A nanobody against an SMP-30/Gluconolactonase/LRE-like protein

The surface covered by the nanobody was made mostly of loops, with some strand residues and a little helix, and it mixed nonpolar side chains with charges of both signs. The target was an SMP-30/Gluconolactonase/LRE-like region domain-containing protein from Armatimonadota, possibly a single domain of it. All structures and binding effects described here were computed, and none was measured.

Target sequence: MGFLFGPDIAPELPLVAKFKAEEAIQGVAVDRDFFYAIDNDAIGKYERNTGRKVGVFRSTPQVPLIHMDGGMAMGGKLYCSHSNFPETPMVSSVEIFDARTLQHIGSQSFGLDAGSLVWVDWHDDSWWVCFGHYNGKGGEPGKPNTMTSLVRYDRDWRKRGGYTFPTDVVARWDGMTASGGIWGPDNVLYVTSHHAPEFYIFRLPRSGSVLELQRIVKSPAEGQGLAIDPAHRRLFQIQRKERAVYEFDLAPLLRR

Starting nanobody: QVQLQESGGGLVQAGGSLRLSCAASGNISSIFRMGWYRQAPGKEREFVAGIYRSGSTYYADSVKGRFTISRDNAKNTVYLQMNSLKPEDTAVYYCAVSAYDYDDDDGLHRYWGQGTQVTVSS

Predicted structure:
């Protein structure tokens, strides 16, 4: 059942490392050899095993990015969510960087009316894009945070469908939204809120448009972006208060 | 929150120079960019010059080649060096800082100084 009477709450994953990262404010992406800490206007690149900083992007007049959130690394590129949060009307894009050089190389605009773009991922030959909504500041009248949506696009960014989150889960987000997300192994989706000390595991519904909650997992990291490495062995989350990237052993959540 | 204090304005003859300063205090580590705007009597406030955290600068066309913006990271201070001043440069000059407030809404906010008068006589 994707609708629970009382949540199935799992204990924290084993913490295997912490890395200091100045840019660990909004999100994190990871590939085989590096992790990328994402701030509103900056991306820091770090060696995965040592935490040594090896590069940085910062906004310029030519690339004046103001509010990046969750992102992901794939095929030698970084794909970062971007918006005008907390301004309204909401305006959203995915900003694309060369992962080796951190040079900005492209932008995919979503314009108005979709919501505040908070993360993006690639899964099952599709783009998956989360558009956040807010009850208070940064929200639009008549669009409560229960309108937070996960939208599927094809390879050419054409809309193919969409899903919403169960209202019982959204009620835990203190008027905020699903500020991080990434597809994991076993065809399940890992989602964080803005600041709750937990993350959520969802499956696509067999029918309808409401994602099916599988589990709530406690975390010492308090929301924001997250990432799973290509080998599906480690989960990365940021801890904004410490300006740090936490690395967890994902094994306890994997199917047997 | 960020608080701003401008200084360096005054009277100067056409062709002269002035250097404006703006010291920022408060949550300095969250600053996105700093800059200067000006407002002449009866006119709208207009952009003059800006500098990003990266050090990249940008200028209004009317001041390019005459004005130079710079910053001192150790002092959290932005400067505007104004050379070859013209009577048209007469205005109140405002320091502006765009900064994030991570304790409130994670959003980008703009803060303004009180302004400093620059008067260029012919």
């Amino acid at each position: 059942m994707g609708f629970l009477f009382g949540p199935d709450i799992a204990p924290e994953l084993p913490l295997v490392a912490k890395f200091k990262a100045e840019e660990a404010i909004q999100g994190v992406a990871v590939d085989r050899d590096f992790f990328y800490a994402i701030d509103n206007d900056a991306i820091g690149k770090y060696e995965r095993n040592t935490g040594r900083k090896v590069g940085v992007f910062r906004s310029t007049p030519q690339v004046p990015l103001i509010h990046m959130d969750g992102g992901m690394a794939m095929g030698g590129k970084l794909y970062c969510s971007h918006s005008n949060f907390p301004e309204t009307p909401m305006v959203s894009s995915v900003e694309i960087f060369d992962a080796r050089t951190l040079q900005h190389i492209g932008s995919q605009s979503f314009g108005l009316d979709a919501g505040s773009l908070v993360w993006v991922d690639w899964h099952d030959d599709s783009w998956w894009v989360c558009f956040g909504h807010y009850n208070g500041k940064g929200g639009e009248p008549g669009k409560p945070n229960t309108m937070t949506s996960l939208v599927r696009y094809d390879r050419d960014w054409r809309k193919r469908g969409g899903y919403t989150f169960p209202t019982d889960v959204v009620a835990r987000w203190d008027g905020m939204t699903a500020s991080g997300g990434i597809w994991g192994p076993d065809n399940v989706l890992y989602v964080t809120s803005h600041h709750a000390p937990e993350f959520y595991i969802f499956r696509l519904p067999r029918s309808g448009s409401v994602l099916e909650l599988q589990r709530i997992v406690k975390s010492p990291a308090e929301g924001q972006g997250l990432a799973i490495d290509p080998a599906h062995r480690r989960l990365f989350q940021i801890q904004r208060k410490e300006r740090a990237v936490y690395e967890f052993d994902l094994a306890p959540l994997l199917r047997r | 929150q960020v608080q701003l204090q401008e200084s360096g304005g005054g009277l100067v003859q056409a062709g002269g120079s002035l250097r404006l300063s703006c010291a920022a205090s408060g949550n300095i580590s969250s600053i996105f960019r700093m800059g200067w705007y000006r407002q002449a009597p009866g006119k709208e406030r207009e952009f003059v010059a800006g500098i990003y955290r990266s050090g990249s600068t940008y200028y209004a066309d009317s001041v390019k080649g005459r004005f130079t913006i710079s910053r001192d990271n150790a002092k959290n201070t932005v400067y505007l060096q104004m050379n070859s001043l013209k009577p048209e440069d007469t205005a109140v000059y405002y320091c502006a800082v765009s900064a994030y407030d991570y304790d409130d809404d994670d959003g980008l906010h703009r803060y303004w100084g009180q302004g400093t008068q620059v008067t260029v006589s012919s």

Residues are numbered sequentially along each chain, not by an antibody scheme. At the start, the binder's CDR1 lay against target D41, S59 and I66, and its CDR2 ran along target R58 to P61. CDR3 reached from target I25, N40 and I66 to the polar side chains of K137, H194 and R240. Each step made one or more swaps in the template, meaning the best design up to that point.

Step 1. The swap R53→K changed a CDR2 arginine that formed a salt bridge with target E22 and sat near the like charge of target R58. Predicted affinity was essentially unchanged, and the template was kept. The lysine paired with target D41 instead and remained close to R58, while binder Y100 lost its packing on target I66. Trading one acidic partner for another probably left the electrostatic balance much as it was.

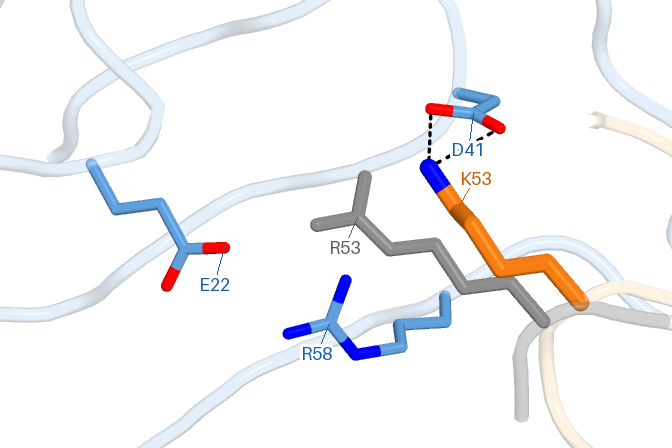
R53→K beside target E22, D41 and R58, with the old side chain gray, the new one orange and target residues blue. Only one of the repeated predictions is pictured each time, with dashes for its possible hydrogen bonds; the text follows the consensus of the predictions, so the two can differ.

Step 2. Y100→K replaced a CDR3 tyrosine that packed against target N40 and I66 and hydrogen-bonded to the I66 backbone. The variant was predicted to bind much more weakly and was dropped. It had no reliable docked structure. Although acidic target residues lay nearby, a flexible, charged lysine was probably a poor substitute for the broad packing face of a ring.

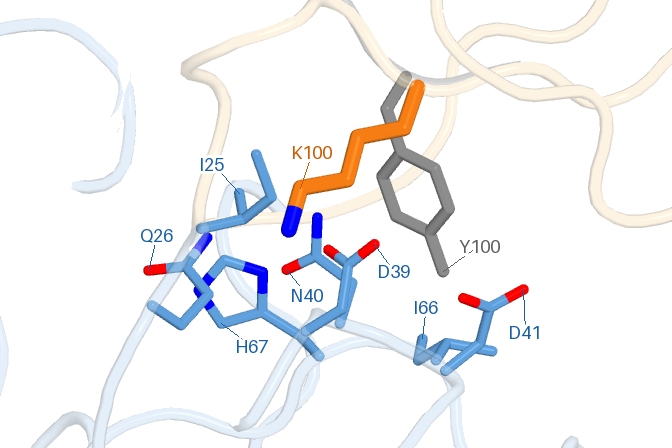
Y100→K with target D39, N40, D41 and I66.

Step 3. F32→I, R53→S and Y100→G were made together. Binder F32 had rested on target D41, S59 and I66, R53 had paired with E22, and Y100 had touched N40 and I66. The modelled interface deteriorated sharply, so the template stood. No binding mode could be assigned with confidence. Removing both rings around target I66 plausibly hollowed out the interface, though this could not be separated from the loss of the charge.

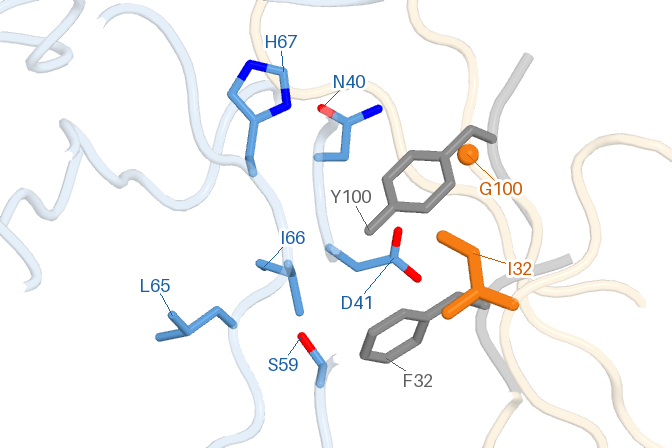
F32→I and Y100→G with target N40, D41, S59 and I66.

Step 4. This step combined S54→G and S56→P in CDR2 with D104→P in CDR3. The serines had packed on target R58 and P61, respectively, and the aspartate had formed a salt bridge with K137. Predicted affinity rose, and the variant became the template. G54 only grazed R58, P56 lay on target T60 and P61, and P104 packed against I25 and R240. Binder D105 lost its salt bridge to K137, and D106 lost its bonds to H194 and R240. Added packing and stiffer loops may have outweighed those polar losses, but no swap could be credited alone.

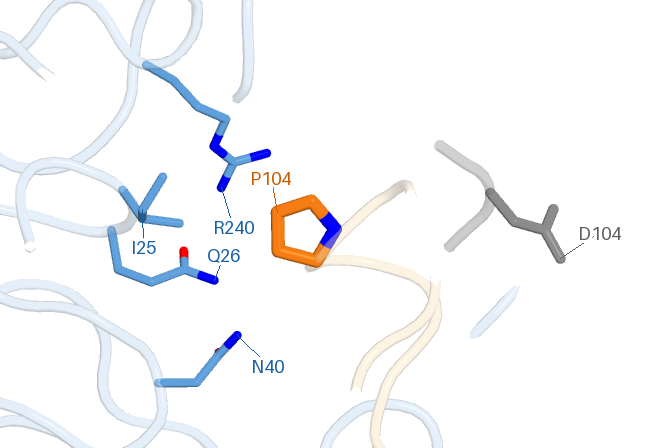
D104→P with target I25, Q26, N40 and R240.

Step 5. The swaps were Y52→L, Y100→F and L108→S. Binder Y52 had covered target S59, T60 and P61, Y100 had packed on N40 and bonded to the I66 backbone, and L108 had leaned on I66. Predicted affinity fell steeply, and the swaps were discarded. The complex could not be modelled reliably. Each replacement was smaller, so lost packing along the target loop from S59 to I66 was a likely contributor.

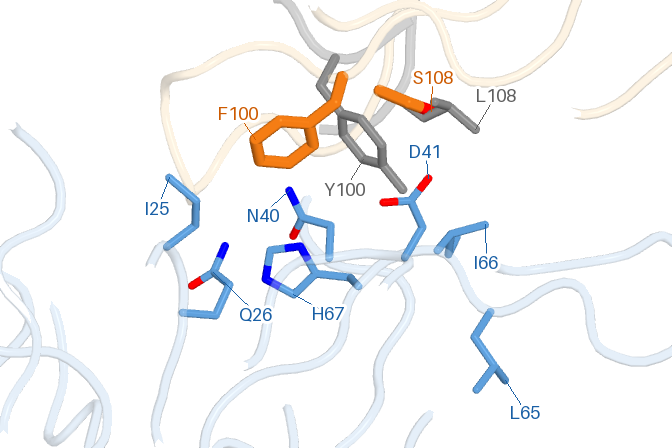
Y100→F and L108→S with target N40, L65, I66 and H67.

Step 6. F32→Y added a hydroxyl to the CDR1 ring that lay against target D41, S59 and I66. The modelled interface improved, and Y32 was carried forward. The tyrosine kept those contacts, also packed on target L65, and hydrogen-bonded to the backbone of P64 and L65. As the only swap, it accounted for the gain, most likely because the hydroxyl engaged exposed backbone groups without disturbing the fit of the ring.

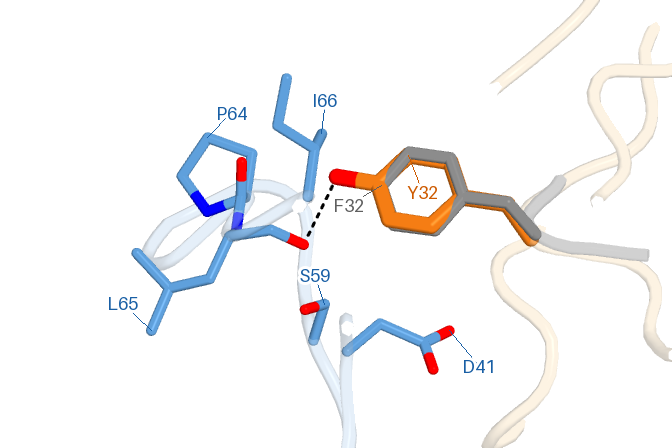
F32→Y with target D41, S59, P64, L65 and I66.

Step 7. Y100→W, Y102→V and G107→S all altered CDR3. Binder Y100 had contacted target N40 and the I66 backbone, Y102 no longer had a steady partner, and G107 had brushed F85 and P86. This design was predicted to bind more weakly and was not adopted. W100 packed on target N40 and D41 without the backbone bond, V102 found no lasting contact, and S107 touched P86 and hydrogen-bonded to K137. Binder D106 gained bonds to Q26 and R240, but P56 lost P61, P104 lost R240, and D105 lost H194. The loop appeared to have resettled, and these mixed changes did not identify the cause.

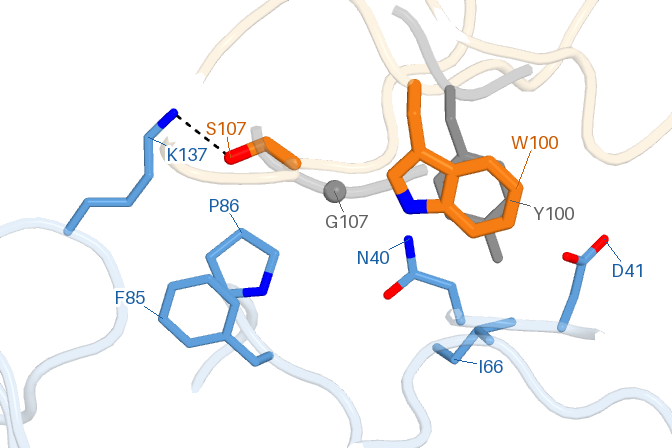
Y100→W and G107→S with target N40, D41, P86 and K137.

Step 8. Y100→W was now combined with S29→W and the reversion P56→S. Binder S29 in CDR1 had hydrogen-bonded to target R243, P56 had packed on T60 and P61, and Y100 had contacted N40 and the I66 backbone. The result was predicted to bind more tightly and became the template. W29 packed on target I25 and R243, W100 lay on N40 and D41, and S56 retained T60. Binder R53 gained a salt bridge to D41 and the P104 backbone bonded to N40, while Y32 lost S59. An indole suits both a nonpolar isoleucine and the flat face of an arginine, which may explain the gain, although neither tryptophan was tested alone.

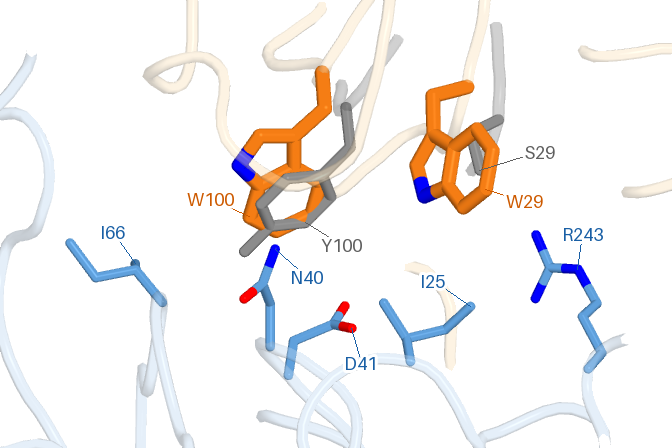
S29→W and Y100→W with target I25, N40, D41 and R243.

Step 9. W29→F, R53→G and D103→Y were introduced together. Binder W29 had covered target I25 and R243, R53 had paired with D39 and D41, and D103 had only skimmed K137. A large fall in predicted affinity left the template in place. No dependable arrangement of the chains emerged. Losing the positive charge beside the target's aspartates was one plausible cause, and the smaller ring at position 29 another.

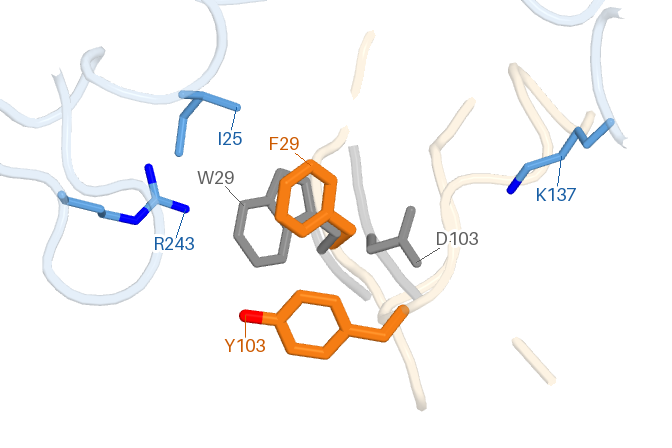
W29→F and D103→Y with target I25, K137 and R243.

Step 10. The swaps were Y32→W, P104→V and D106→G. Binder Y32 had packed on target D41 and I66 and bonded to the P64 and L65 backbone, P104 had contacted I25, N40 and R240, and D106 had paired with K137. The modelled interface deteriorated greatly, and none was retained. The binder's position was uncertain. Tryptophan lacks the tyrosine hydroxyl and may have been too bulky, while the other swaps probably loosened CDR3.

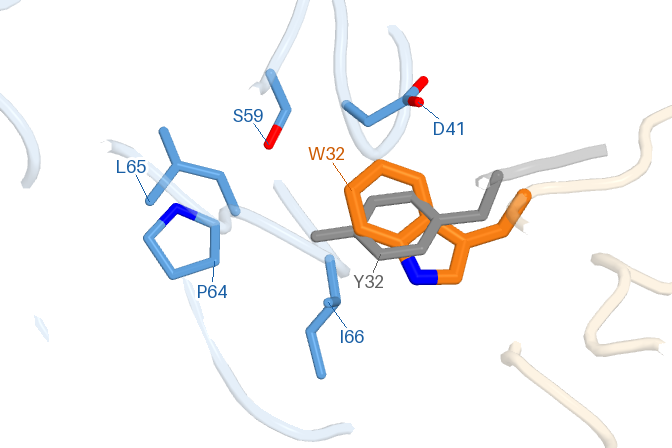
Y32→W with target D41, P64, L65 and I66.

Step 11. G107→S was made alone, at a CDR3 glycine that lightly touched target P86 and E87. Despite the small change, the variant was predicted to bind far more weakly and was set aside. It yielded no trustworthy complex. The glycine's sparse contacts did not explain this, and serine had been accommodated in step 7. The loop may have preferred a backbone shape that glycine adopts more easily.

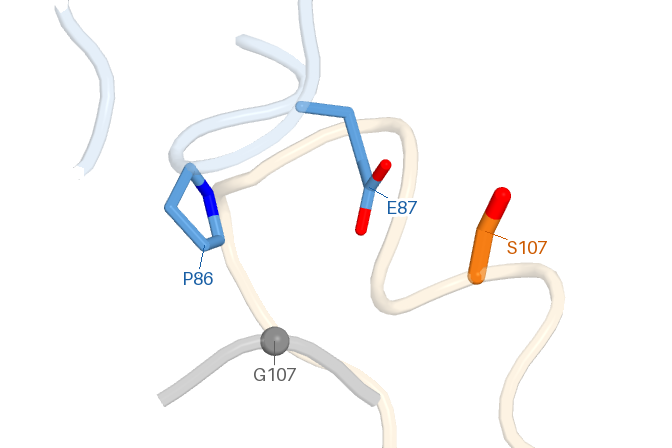
G107→S with target P86 and E87.

Step 12. Y52→E and S56→H in CDR2 accompanied D105→G. Binder Y52 had lain along target S59 to P61, S56 had touched T60, and D105 had a hydrogen bond to H194 and a salt bridge to R240. Predicted affinity fell a long way, and the template was unchanged. The model settled on no credible binding mode. Glutamate was probably ill suited to that uncharged stretch, and glycine could not replace the aspartate's polar bonds.

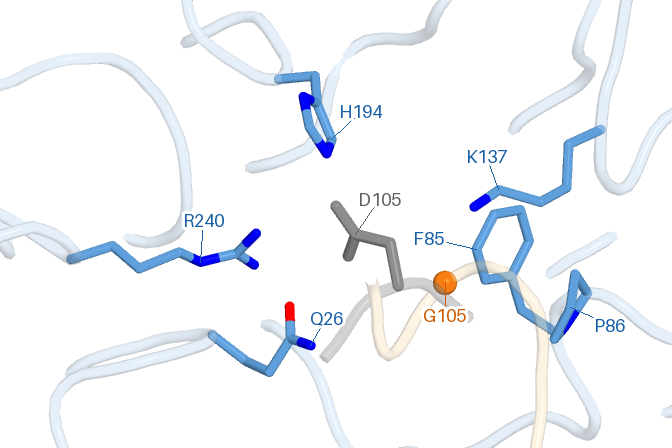
D105→G with target K137, H194 and R240.

Step 13. This step made Y32→K, W100→L and P104→S. Binder Y32 had contacted target D41 and P64 to I66, W100 had covered N40 and D41, and P104 had touched I25, N40 and R240. The design was predicted to bind much more weakly and was not kept. Its placement on the target was unresolved. All these swaps removed rings, probably costing both packing surface and rigidity.

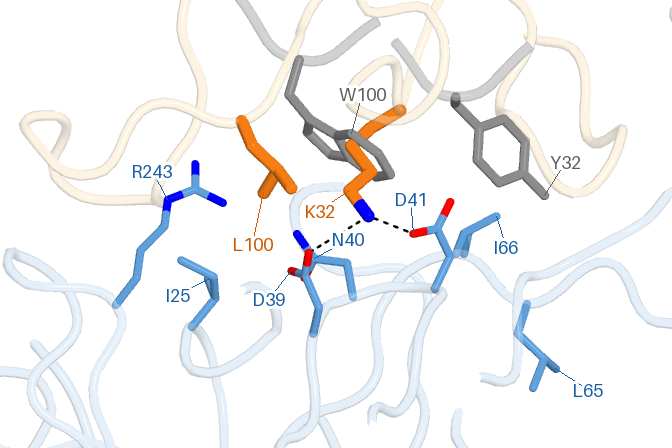
Y32→K and W100→L with target N40, D41, L65 and I66.

Step 14. Y58→K was combined with D105→P and G107→Y. Binder Y58 in CDR2 had packed on target P61, D105 had bonded to H194 and R240, and G107 had grazed P86 and E87. The modelled interface deteriorated severely, and the template remained. No convincing complex was obtained. Lost aromatic packing on proline, a lost salt bridge and a constrained CDR3 could each have contributed.

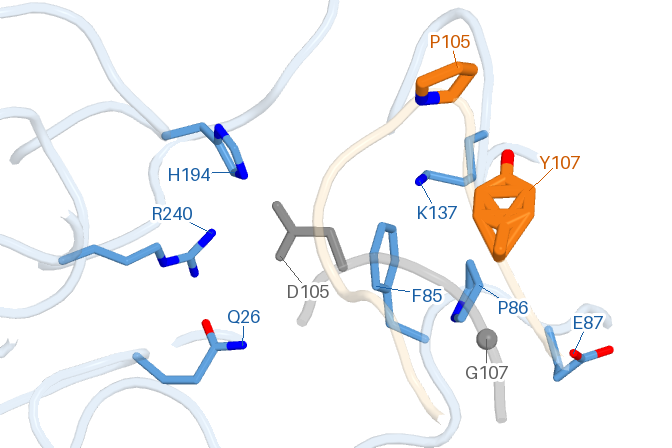
D105→P and G107→Y with target P86, E87, H194 and R240.

Step 15. S56→L, T57→L and G107→I placed larger nonpolar side chains where binder S56 had packed on target T60, T57 had just reached P61, and G107 had skirted P86 and E87. Predicted affinity fell markedly, and the swaps were dropped. L56 still touched T60, L57 had no steady partner, and I107 packed on P86 and E87. Binder Y32 lost its bond to the P64 backbone, and D106 its salt bridge to K137. The added bulk may have shifted the binder off those contacts.

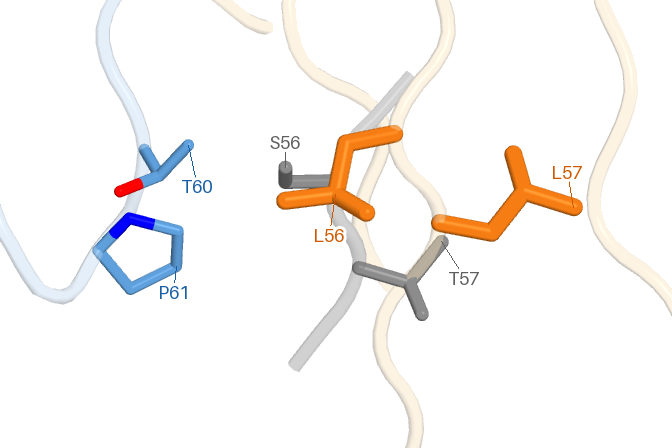
S56→L and T57→L with target T60 and P61.

The best design overall came from step 8. It carried S29→W, F32→Y, S54→G, Y100→W and D104→P, had a confidently modelled interface, and was predicted to bind far more tightly than the start.

Final nanobody: QVQLQESGGGLVQAGGSLRLSCAASGNIWSIYRMGWYRQAPGKEREFVAGIYRGGSTYYADSVKGRFTISRDNAKNTVYLQMNSLKPEDTAVYYCAVSAWDYDPDDGLHRYWGQGTQVTVSS

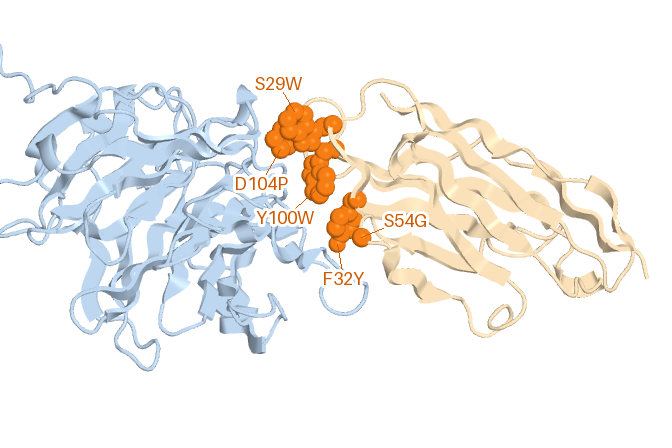
The final complex, with the target pale blue, the binder pale orange and side chains that differ from the start as orange spheres.

The predictions favored aromatic packing supported by well-placed polar groups. The clearest preference was for tyrosine at binder position 32, packing on target D41 and I66 and bonding to the P64 and L65 backbone. They also favored large rings at 29, against target I25 and R243, and at 100, against N40 and D41. The best design had tyrosines at 52 and 58 on the target loop around P61, proline at 104 against I25 and R240, and leucine at 108 on I66. Its charges complemented the target, with a basic residue at 53 facing D39 and D41, and aspartates at 105 and 106 facing R240 and K137. Most of these positions were changed only in combination, so their individual weights remained uncertain. The predictions argued against lysine at 100, against stripping out the interface rings, and against replacing glycine 107, since every design that did so was predicted to bind more weakly.